The target is ribonuclease VapC from bacteria.

Target sequence: MIVVVDASVALKWFLRWHPEEADADAAAAILEAVGDGRLQMLQPPHFIAEVAAVLTRVKPDGALQDLDDLGQVDWTVAESSAIYAQAATLAIRLRHHLFDTLYHATSLSTPGAMLVTADDAYFDKAVPEGRIVRLADFALTTE

Starting antibody Fv, numbered sequentially along each chain: VH: QVQLVQSGAEVKKPGASVKVSCKAFGYTFTNNRIHWVRQAPGQGLEWVGWISINKGNTNYAQKFQGRVTMTRDTSISTAYMELSRLRSDDTAVYYCARRRLFAGGGDIWGQGTMVTVSS VL: DIQMTQSPSSVSASVGDRVTIACRASESVYDYLNWYQQRPGKAPQLLIYAADILESGVPSRFSGSGSGTDFTLTINSLQPEDFATYYCQQDYSQRLTFGGGTKLEIK

The predicted pose of the binder on its target:
């Protein structure tokens, strides 16, 4: 299965979470599934930069170690004029930032790919466009 | 669950080398660092280094730089630590441990490998 | 490298006692501080990560606190199985370091 993860999901890999929070367990499960080949990650090229922008603000003294760790994860980068055009269309239609809609456009560009997000505000706007699931609901689809 | 099984005890003379293996069993050998930690008899824990299983890059404690080499073979889910130019004060139990690349629990330790260096 | 100093080096206590173990880092490790338990002849086992989060399956009588340079492991109502050696360990740096250990002995 092919997944696109946005920064809201990937940041849960690096920020401390209480073990009882379902979102933390669901984010960890994605990373494990990528490692064992059950999932393949597909990402827009700005993914690392967006994660880095948050980590350098929130935890500046640990950010470099976390970015080195993120660099150990395998993913395919997708970039095309068609993806940018689709992301721009989503940004205009949904009145939402392009850097967030790029993840969604990336999932729409590849048959069978799904955007997994912990950003409820974007999810609520974008669910009619398809190929998007909340992180908490993604764990339920592995049954 | 991941289980780490290490190679058996070794007796070596000063100046020799030793290579300890750590085989992972279970679901996930990738997206992890394998750490090596030693403990001399009656002493505390001493970190030797780590290897990234996915990319194969390493980081060694300064004390061991130039004497330790860590490798892995992902096809058989096995990590290795080789320590050269052995001295009597290298006598210790050597543990491998799985550490997630990212913050948050789930550590698994091997059973340990006793390496004895004596003339 | 970041030096980790534990105190005390040993403590004698009875079943049911409350014990506190301290760990100090030579520079800030923020919340990247772990606690390990090692029973004689066994490999270390993770108790607490990120300073105050219990590993799965660890009894609630264990707790961790602190941030930056000063950290504490507390064991409430000691049980017979708690008599072991305890280590703090930082993972803020890519080069991990352990404290010297605290041996908890039955009185």
């Amino acid at each position: 299965m092919i997944v696109v993860v946005d920064a809201s999901v990937a940041l849960k890999w690096f920020l401390r979470w209480h073990p009882e929070e379902a979102d933390a367990d669901a984010a960890a499960a994605i990373l494990e599934a990528v490692g064992d080949g059950r999932l393949q990650m597909l990402q827009p090229p700005h993914f690392i930069a967006e994660v880095a922008a948050v980590l350098t603000r929130v935890k500046p003294d640990g950010a470099l170690q976390d970015l080195d760790d993120l660099g150990q994860v395998d993913w395919t980068v997708a970039e095309s004029s068609a993806i940018y055009a689709q992301a721009a269309t989503l940004a205009i239609r949904l009145r939402h930032h392009l850097f967030d809609t790029l993840y969604h456009a990336t999932s729409l560009s590849t048959p069978g790919a799904m955007l997994v997000t912990a950003d409820d505000a974007y999810f609520d706007k974008a669910v009619p466009e398809g190929r998007i699931v909340r992180l908490a609901d993604f764990a339920l689809t592995t049954e | 669950q991941v289980q780490l099984v290490q190679s058996g005890a070794e007796v070596k003379k000063p100046g020799a080398s030793v290579k300890v293996s750590c085989k992972a069993f279970g679901y996930t050998f990738t997206n992890n660092r394998i750490h090596w930690v030693r403990q001399a008899p009656g002493q505390g824990l001493e970190w030797v280094g780590w290897i990234s299983i996915n990319k194969g890059n390493t980081n060694y404690a300064q004390k061991f730089q130039g004497r330790v080499t860590m490798t892995r073979d992902t096809s058989i889910s096995t990590a290795y630590m080789e320590l050269s130019r052995l001295r009597s004060d290298d006598t210790a139990v050597y543990y491998c441990a799985r550490r997630r690349l990212f913050a948050g629990g789930g550590d698994i330790w091997g059973q340990g490998t006793m390496v004895t260096v004596s003339s | 490298d970041i030096q980790m100093t534990q105190s005390p080096s040993s403590v004698s206590a009875s079943v049911g006692d409350r014990v506190t173990i301290a760990c100090r880092a030579s520079e800030s490790v923020y919340d990247y501080l772990n606690w390990y338990q090692q029973r004689p002849g066994k490999a270390p086992q993770l108790l607490i990560y990120a300073a105050d989060i219990l590993e799965s399956g660890v009894p609630s009588r264990f707790s961790g606190s602190g941030s930056g340079t000063d950290f504490t492991l507390t064991i409430n109502s000691l049980q017979p199985e708690d008599f072991a050696t305890y280590y703090c360990q930082q993972d803020y740096s890519q080069r991990l370091t352990f404290g010297g250990g605290t041996k908890l002995e039955i009185k």

All structures and binding outcomes described here are computed predictions, not measurements.

## Heavy-chain R100A

Heavy-chain Arg100, in CDR-H3, forms a salt bridge with target Glu32. Swapping it for alanine is predicted to be damaging, and the mutant cannot be placed reliably on the target. The starting design probably depends on this long, charged side chain to reach the acidic helix surface.

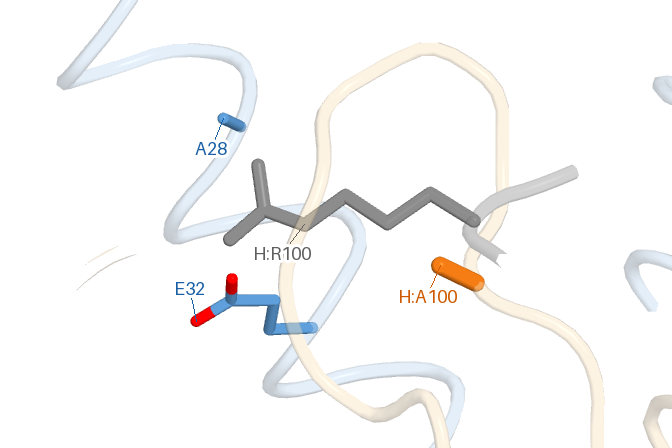
Heavy-chain R100A beside target Ala28 and Glu32, with the old side chain in gray, the new one in orange and target residues in blue. Dashes in these pictures mark polar contacts in a single prediction; only those that persist from model to model count as bonds in the text.

## Heavy-chain F102I with light-chain Q94N

Heavy-chain Phe102 rests among target Trp13, Phe14, Leu31, Asp69, Leu70 and Val73, while light-chain Gln94 only grazes target Gln65 and Asp68. Introducing isoleucine and asparagine, respectively, gives a predicted loss, with no dependable binding geometry. Isoleucine may fill this largely hydrophobic pocket less well than a flat ring, although either swap could contribute.

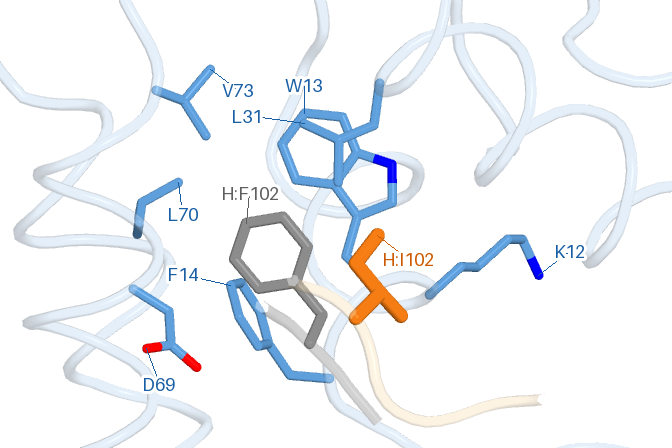
Heavy-chain F102I among target Trp13, Phe14, Leu31, Leu70 and Val73.

## Light-chain Y32D

Light-chain Tyr32, in CDR-L1, lies against target Lys59 and hydrogen-bonds to it. Aspartate here is predicted to destabilize the complex, leaving its arrangement uncertain. A carboxylate can pair with lysine, but this short one probably cannot replace the ring's reach and packing surface.

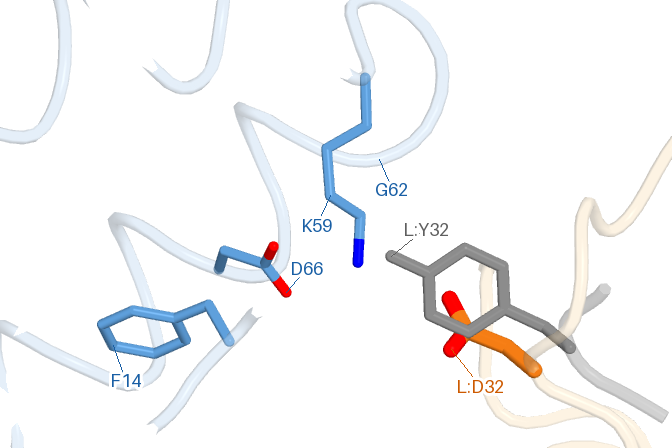
Light-chain Y32D with target Phe14, Lys59, Gly62 and Asp66.

## Heavy-chain N57L with light-chain Y92Q

Leucine replaces heavy-chain Asn57, which brushes target Gln72. Glutamine replaces light-chain Tyr92, which covers target Asp61 and Gly62 and hydrogen-bonds to the Asp61 backbone. The modelled interaction gets weaker, and no clear binding mode emerges. Losing the more engaged tyrosine is the likelier cause, but this mutant does not isolate it.

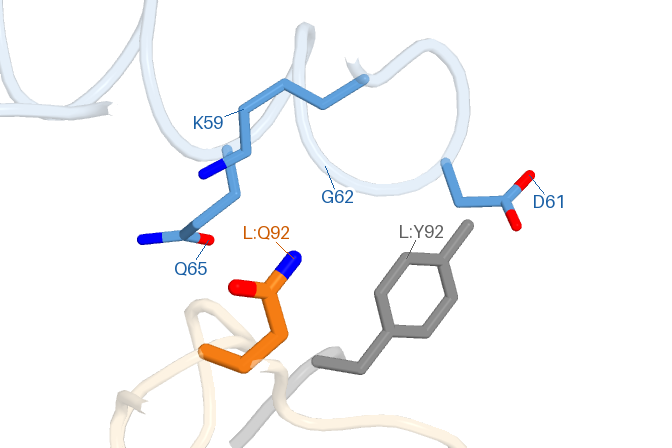
Light-chain Y92Q near target Asp61, Gly62 and Gln65.

## Heavy-chain L101G/F102M

These CDR-H3 swaps alter heavy-chain Leu101, which leans on target Gln72, and heavy-chain Phe102, which occupies the hydrophobic pocket. The pair is predicted to be damaging, and its contacts cannot be assigned with confidence. Glycine and methionine are both more flexible than the residues they replace, so the loop may lose shape as well as packing.

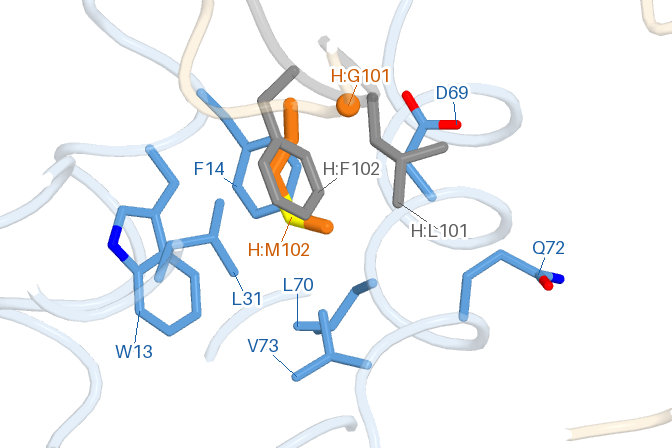
Heavy-chain L101G/F102M with target Trp13, Phe14, Leu31 and Gln72.

## Light-chain I53N

Light-chain Ile53, in CDR-L2, contacts target Trp17 and Pro19. Asparagine is predicted to be tolerated. It makes no lasting target contact, while light-chain Tyr92 gains a hydrogen bond to the target Gly62 backbone. The isoleucine's packing thus seems dispensable, but the starting sequence remains the best design so far.

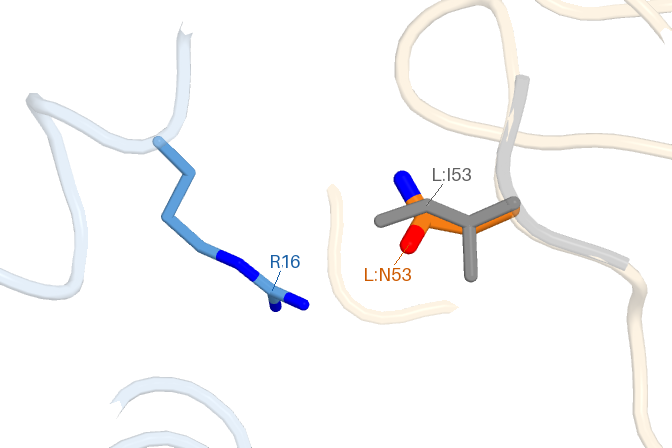
Light-chain I53N near target Arg16, with the old binder superimposed on the new pose.

## Heavy-chain N31R/N54R

Heavy-chain Asn31, in CDR-H1, sits against target Gly35, and heavy-chain Asn54, in CDR-H2, hydrogen-bonds to the backbone of target Gln72. Swapping both for arginine is predicted to destabilize the complex, and the antibody's position on the target becomes uncertain. Despite the acidic residues nearby, arginine may be too bulky so close to the target backbone, though either swap could be responsible.

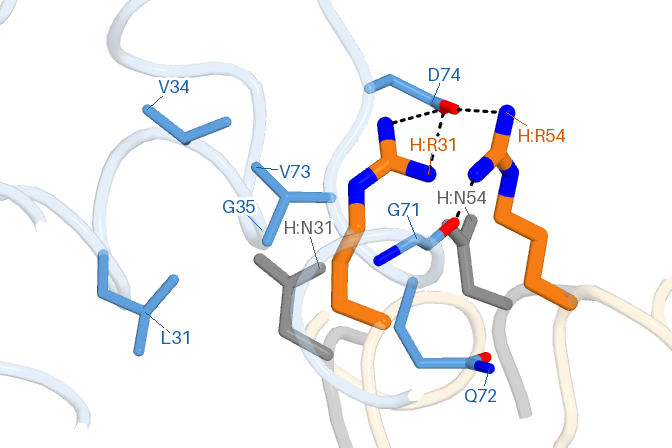
Heavy-chain N31R/N54R with target Leu31, Gly35, Gln72 and Asp74.

## Heavy-chain G104P

Heavy-chain Gly104, in CDR-H3, has no persistent contact with the target. Swapping it for proline gives a large predicted gain, and this mutant becomes the best design so far.

Proline makes no persistent contact either, but the antibody shifts on the target. Heavy-chain Thr28 moves from target Asp36 to Glu32, and heavy-chain Asn31 and Asn54 gain packing against target Leu31 and Gln72, respectively. Light-chain Tyr30 and Tyr32 lose their hydrogen bonds to target Asp61 and Lys59. Because proline restricts backbone motion, it plausibly holds the loop in a shape suited to binding.

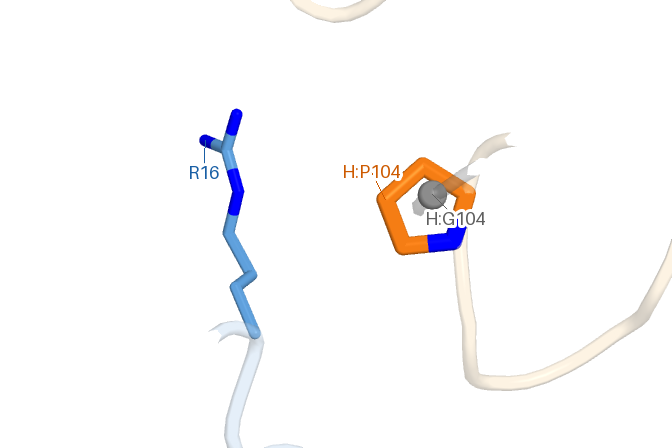
Heavy-chain G104P near target Arg16, with the old binder superimposed on the new pose.

## Heavy-chain R33Y/R100L

In the proline-bearing design, heavy-chain Arg33 in CDR-H1 forms a salt bridge with target Asp68, and heavy-chain Arg100 no longer has a regular partner. Swapping them for tyrosine and leucine is predicted to be advantageous, and both are carried forward.

Heavy-chain Tyr33 hydrogen-bonds to target Asp69 and lies against target Gln72, whereas heavy-chain Leu100 only skims target Arg16. Heavy-chain Arg99 gains a salt bridge to target Asp69 and light-chain Tyr49 meets target Trp17, although hydrogen bonds to the target backbone at Gly35 and Gly71 disappear. Tyrosine may help by combining a polar tip with a packing surface, while the unpaired arginine has probably become expendable.

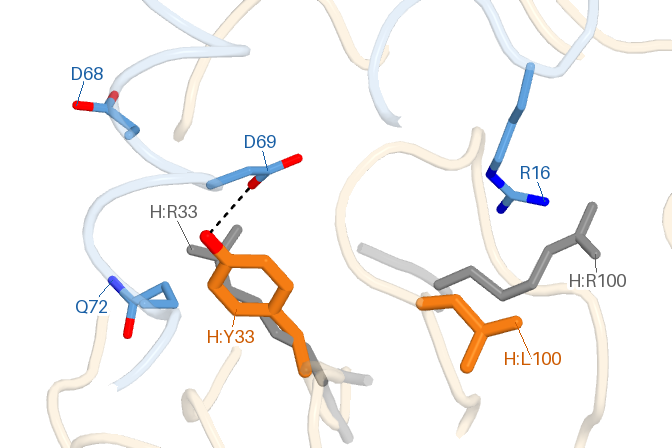
Heavy-chain R33Y/R100L with target Arg16, Asp68, Asp69 and Gln72.

## Heavy-chain N57D/F102P

Aspartate replaces heavy-chain Asn57, at the edge of target Gln72. Proline replaces heavy-chain Phe102, which now both fills the pocket and hydrogen-bonds through its backbone to target Asp69. The result is a large predicted loss, with no trustworthy placement. Proline has neither an aromatic ring nor a backbone NH, a likely explanation, though added negative charge near an acidic surface may also matter.

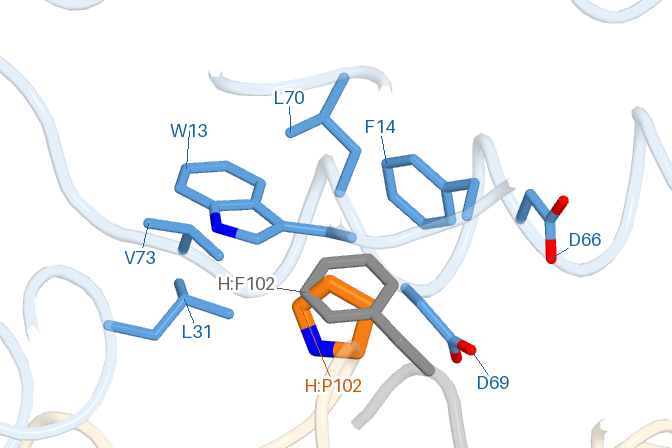
Heavy-chain F102P among target Trp13, Phe14, Leu31, Asp69 and Leu70.

## Heavy-chain Y33D/F102Y

This mutant changes heavy-chain Tyr33, the partner of target Asp69 and Gln72, to aspartate and adds a hydroxyl to heavy-chain Phe102 in the pocket. It is predicted to destabilize the complex severely, and the binding geometry is unresolved. The aspartate may repel target Asp69, and the hydroxyl may be costly to bury. The two effects cannot be separated here.

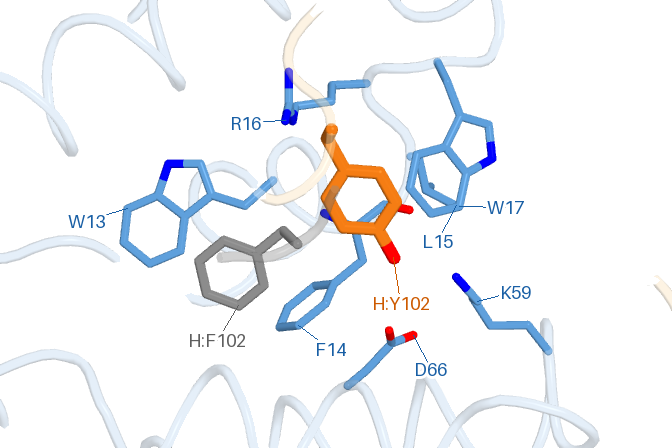
Heavy-chain F102Y laid onto the earlier design's pose, near target Trp13, Phe14, Lys59 and Asp66.

## Heavy-chain L100W/L101K

Heavy-chain Leu100 lightly contacts target Arg16, and heavy-chain Leu101 sits against target Asp69 and Gln72. With tryptophan and lysine in their places, the modelled interaction gets much weaker and settles on no reliable orientation. Tryptophan may crowd the loop, or lysine may bury a charge where nonpolar packing fits better.

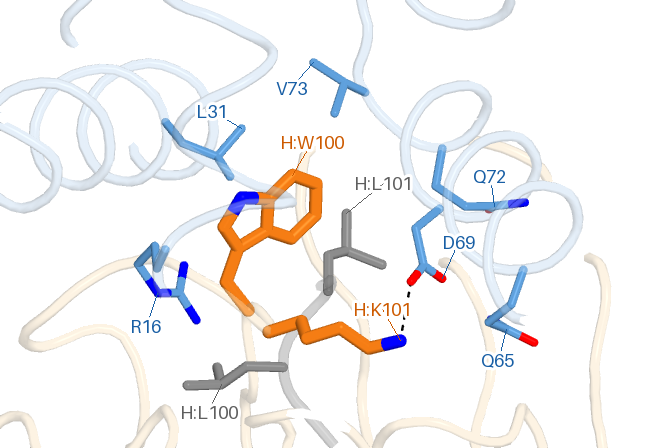
Heavy-chain L100W/L101K with target Arg16, Asp69 and Gln72.

## Heavy-chain A103K with light-chain Y32W

Heavy-chain Ala103 just reaches target Arg16, while light-chain Tyr32 now rests on target Gly62 and Gln65. Lysine and tryptophan at these positions are predicted to be tolerated, but bring no advantage and are not kept. The lysine finds no stable partner, and the tryptophan preserves the tyrosine's packing, suggesting that either aromatic ring serves. A backbone hydrogen bond to target Gln65 passes from light-chain Asp91 to Tyr92.

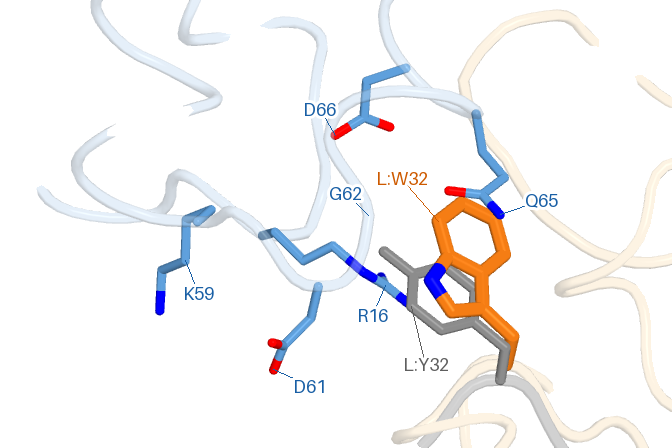
Light-chain Y32W beside target Lys59, Asp61, Gly62 and Gln65.

## Heavy-chain Y33T

Threonine replaces heavy-chain Tyr33, which hydrogen-bonds to target Asp69 and contacts Gln72. This single swap is predicted to be severely damaging, leaving no well-defined complex. A hydroxyl alone seems insufficient, probably because threonine lacks the length to reach the target helix.

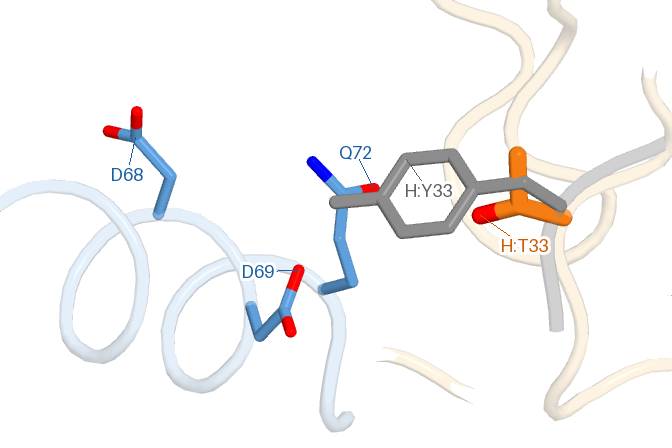
Heavy-chain Y33T laid onto the earlier design's pose, with target Asp68, Asp69 and Gln72.

## Heavy-chain Y33R/A103G

Here heavy-chain Tyr33, facing target Asp69 and Gln72, reverts to arginine, and heavy-chain Ala103, beside target Arg16, becomes glycine. The outcome is a predicted loss. Heavy-chain Arg33 forms a salt bridge with target Asp69 while heavy-chain Arg99 loses its own, and the glycine makes only glancing contacts. The arginines may compete for one carboxylate, though glycine could also loosen CDR-H3.

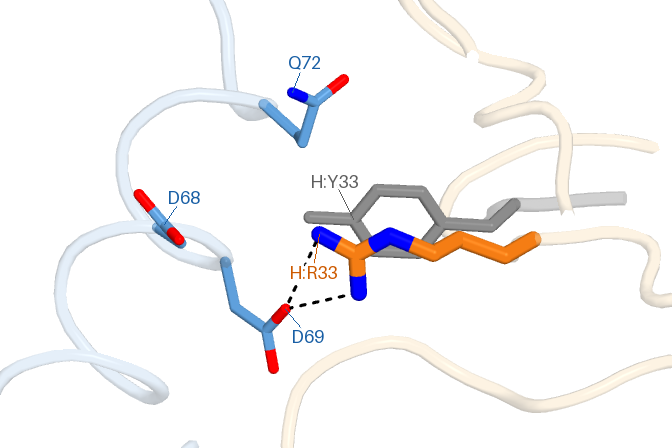
Heavy-chain Y33R with target Asp68, Asp69 and Gln72.

## Heavy-chain T30S with light-chain Q94N

Heavy-chain Thr30 touches target Gly35, and light-chain Gln94 now packs against and hydrogen-bonds to target Asp68. Trimming them to serine and asparagine leaves the modelled interaction about as strong, and neither swap is kept. Serine retains the packing and adds a hydrogen bond to the target Gly35 backbone, while asparagine disengages. These changes may offset each other, or both may be minor.

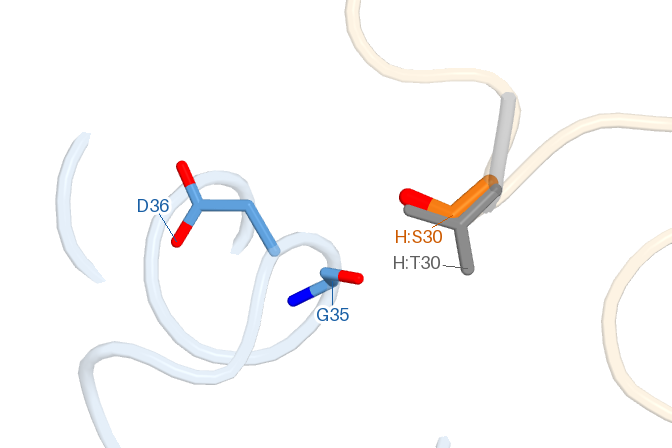
Heavy-chain T30S beside target Gly35 and Asp36.

## Heavy-chain N31Y with light-chain A50F

Heavy-chain Asn31 contacts target Leu31 and hydrogen-bonds to its backbone, whereas light-chain Ala50, in CDR-L2, has no consistent target contact. Swapping in tyrosine and phenylalanine, respectively, is predicted to stabilize the complex, and both are kept.

Heavy-chain Tyr31 spreads across target Leu31, Val34, Gly35, Gln72 and Val73 and hydrogen-bonds to the Asp74 backbone. Light-chain Phe50 settles against target Trp17. Among other adjustments, heavy-chain Asn54 gains a hydrogen bond to target Asp74, and heavy-chain Phe102 loses contact with target Val73. Both new rings plausibly cover exposed nonpolar surface, so neither takes sole credit.

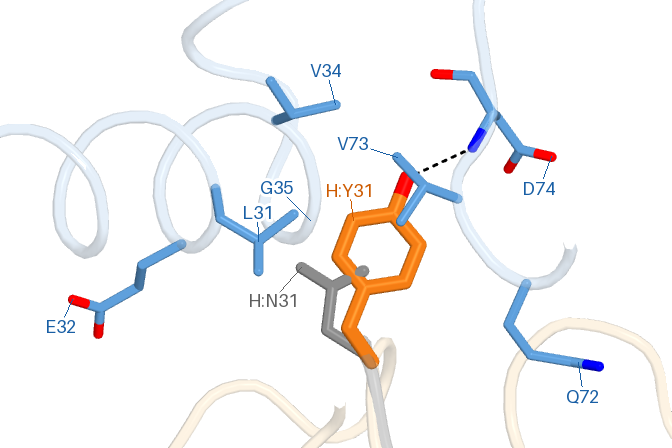
Heavy-chain N31Y among target Leu31, Val34, Gly35, Gln72, Val73 and Asp74.

## What the predictions favor

The best design overall carries heavy-chain N31Y/R33Y/R100L/G104P and light-chain A50F. It shows a large predicted gain over the start, and its interface is modelled with confidence.

Final sequence: VH: QVQLVQSGAEVKKPGASVKVSCKAFGYTFTYNYIHWVRQAPGQGLEWVGWISINKGNTNYAQKFQGRVTMTRDTSISTAYMELSRLRSDDTAVYYCARRLLFAPGGDIWGQGTMVTVSS VL: DIQMTQSPSSVSASVGDRVTIACRASESVYDYLNWYQQRPGKAPQLLIYFADILESGVPSRFSGSGSGTDFTLTINSLQPEDFATYYCQQDYSQRLTFGGGTKLEIK

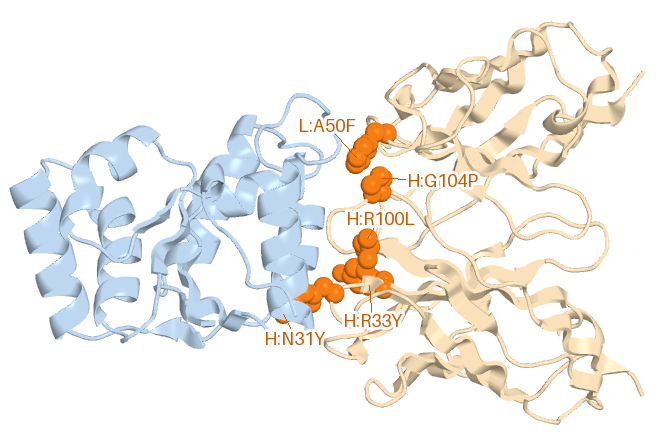
The whole final complex, with the target in pale blue, the binder in pale orange and side chains that differ from the start as orange spheres.

The predictions favor a hydrophobic center bordered by aromatic and polar contacts. Heavy-chain Phe102 fills the pocket lined by target Trp13, Phe14, Leu31 and Leu70, with heavy-chain Leu101 packing alongside and Pro104 probably shaping the loop. Target Asp69 is served by a hydrogen bond from heavy-chain Tyr33 and a salt bridge from heavy-chain Arg99. Heavy-chain Tyr31 covers the patch around target Val34, while polar heavy-chain Ser52, Asn54 and Lys55 engage the stretch from target Gln72 to Asp74. The light chain supplies aromatic rings, at positions 49 and 50 for target Trp17 and at 30, 32 and 92 for target Asp61, Gly62 and Gln65.

The predictions argue against short side chains at heavy-chain position 33 and aspartate at light-chain position 32. They also disfavor arginines at heavy-chain positions 31 and 54 together, and every tested replacement of heavy-chain Leu101 or Phe102, although that evidence comes entirely from paired swaps.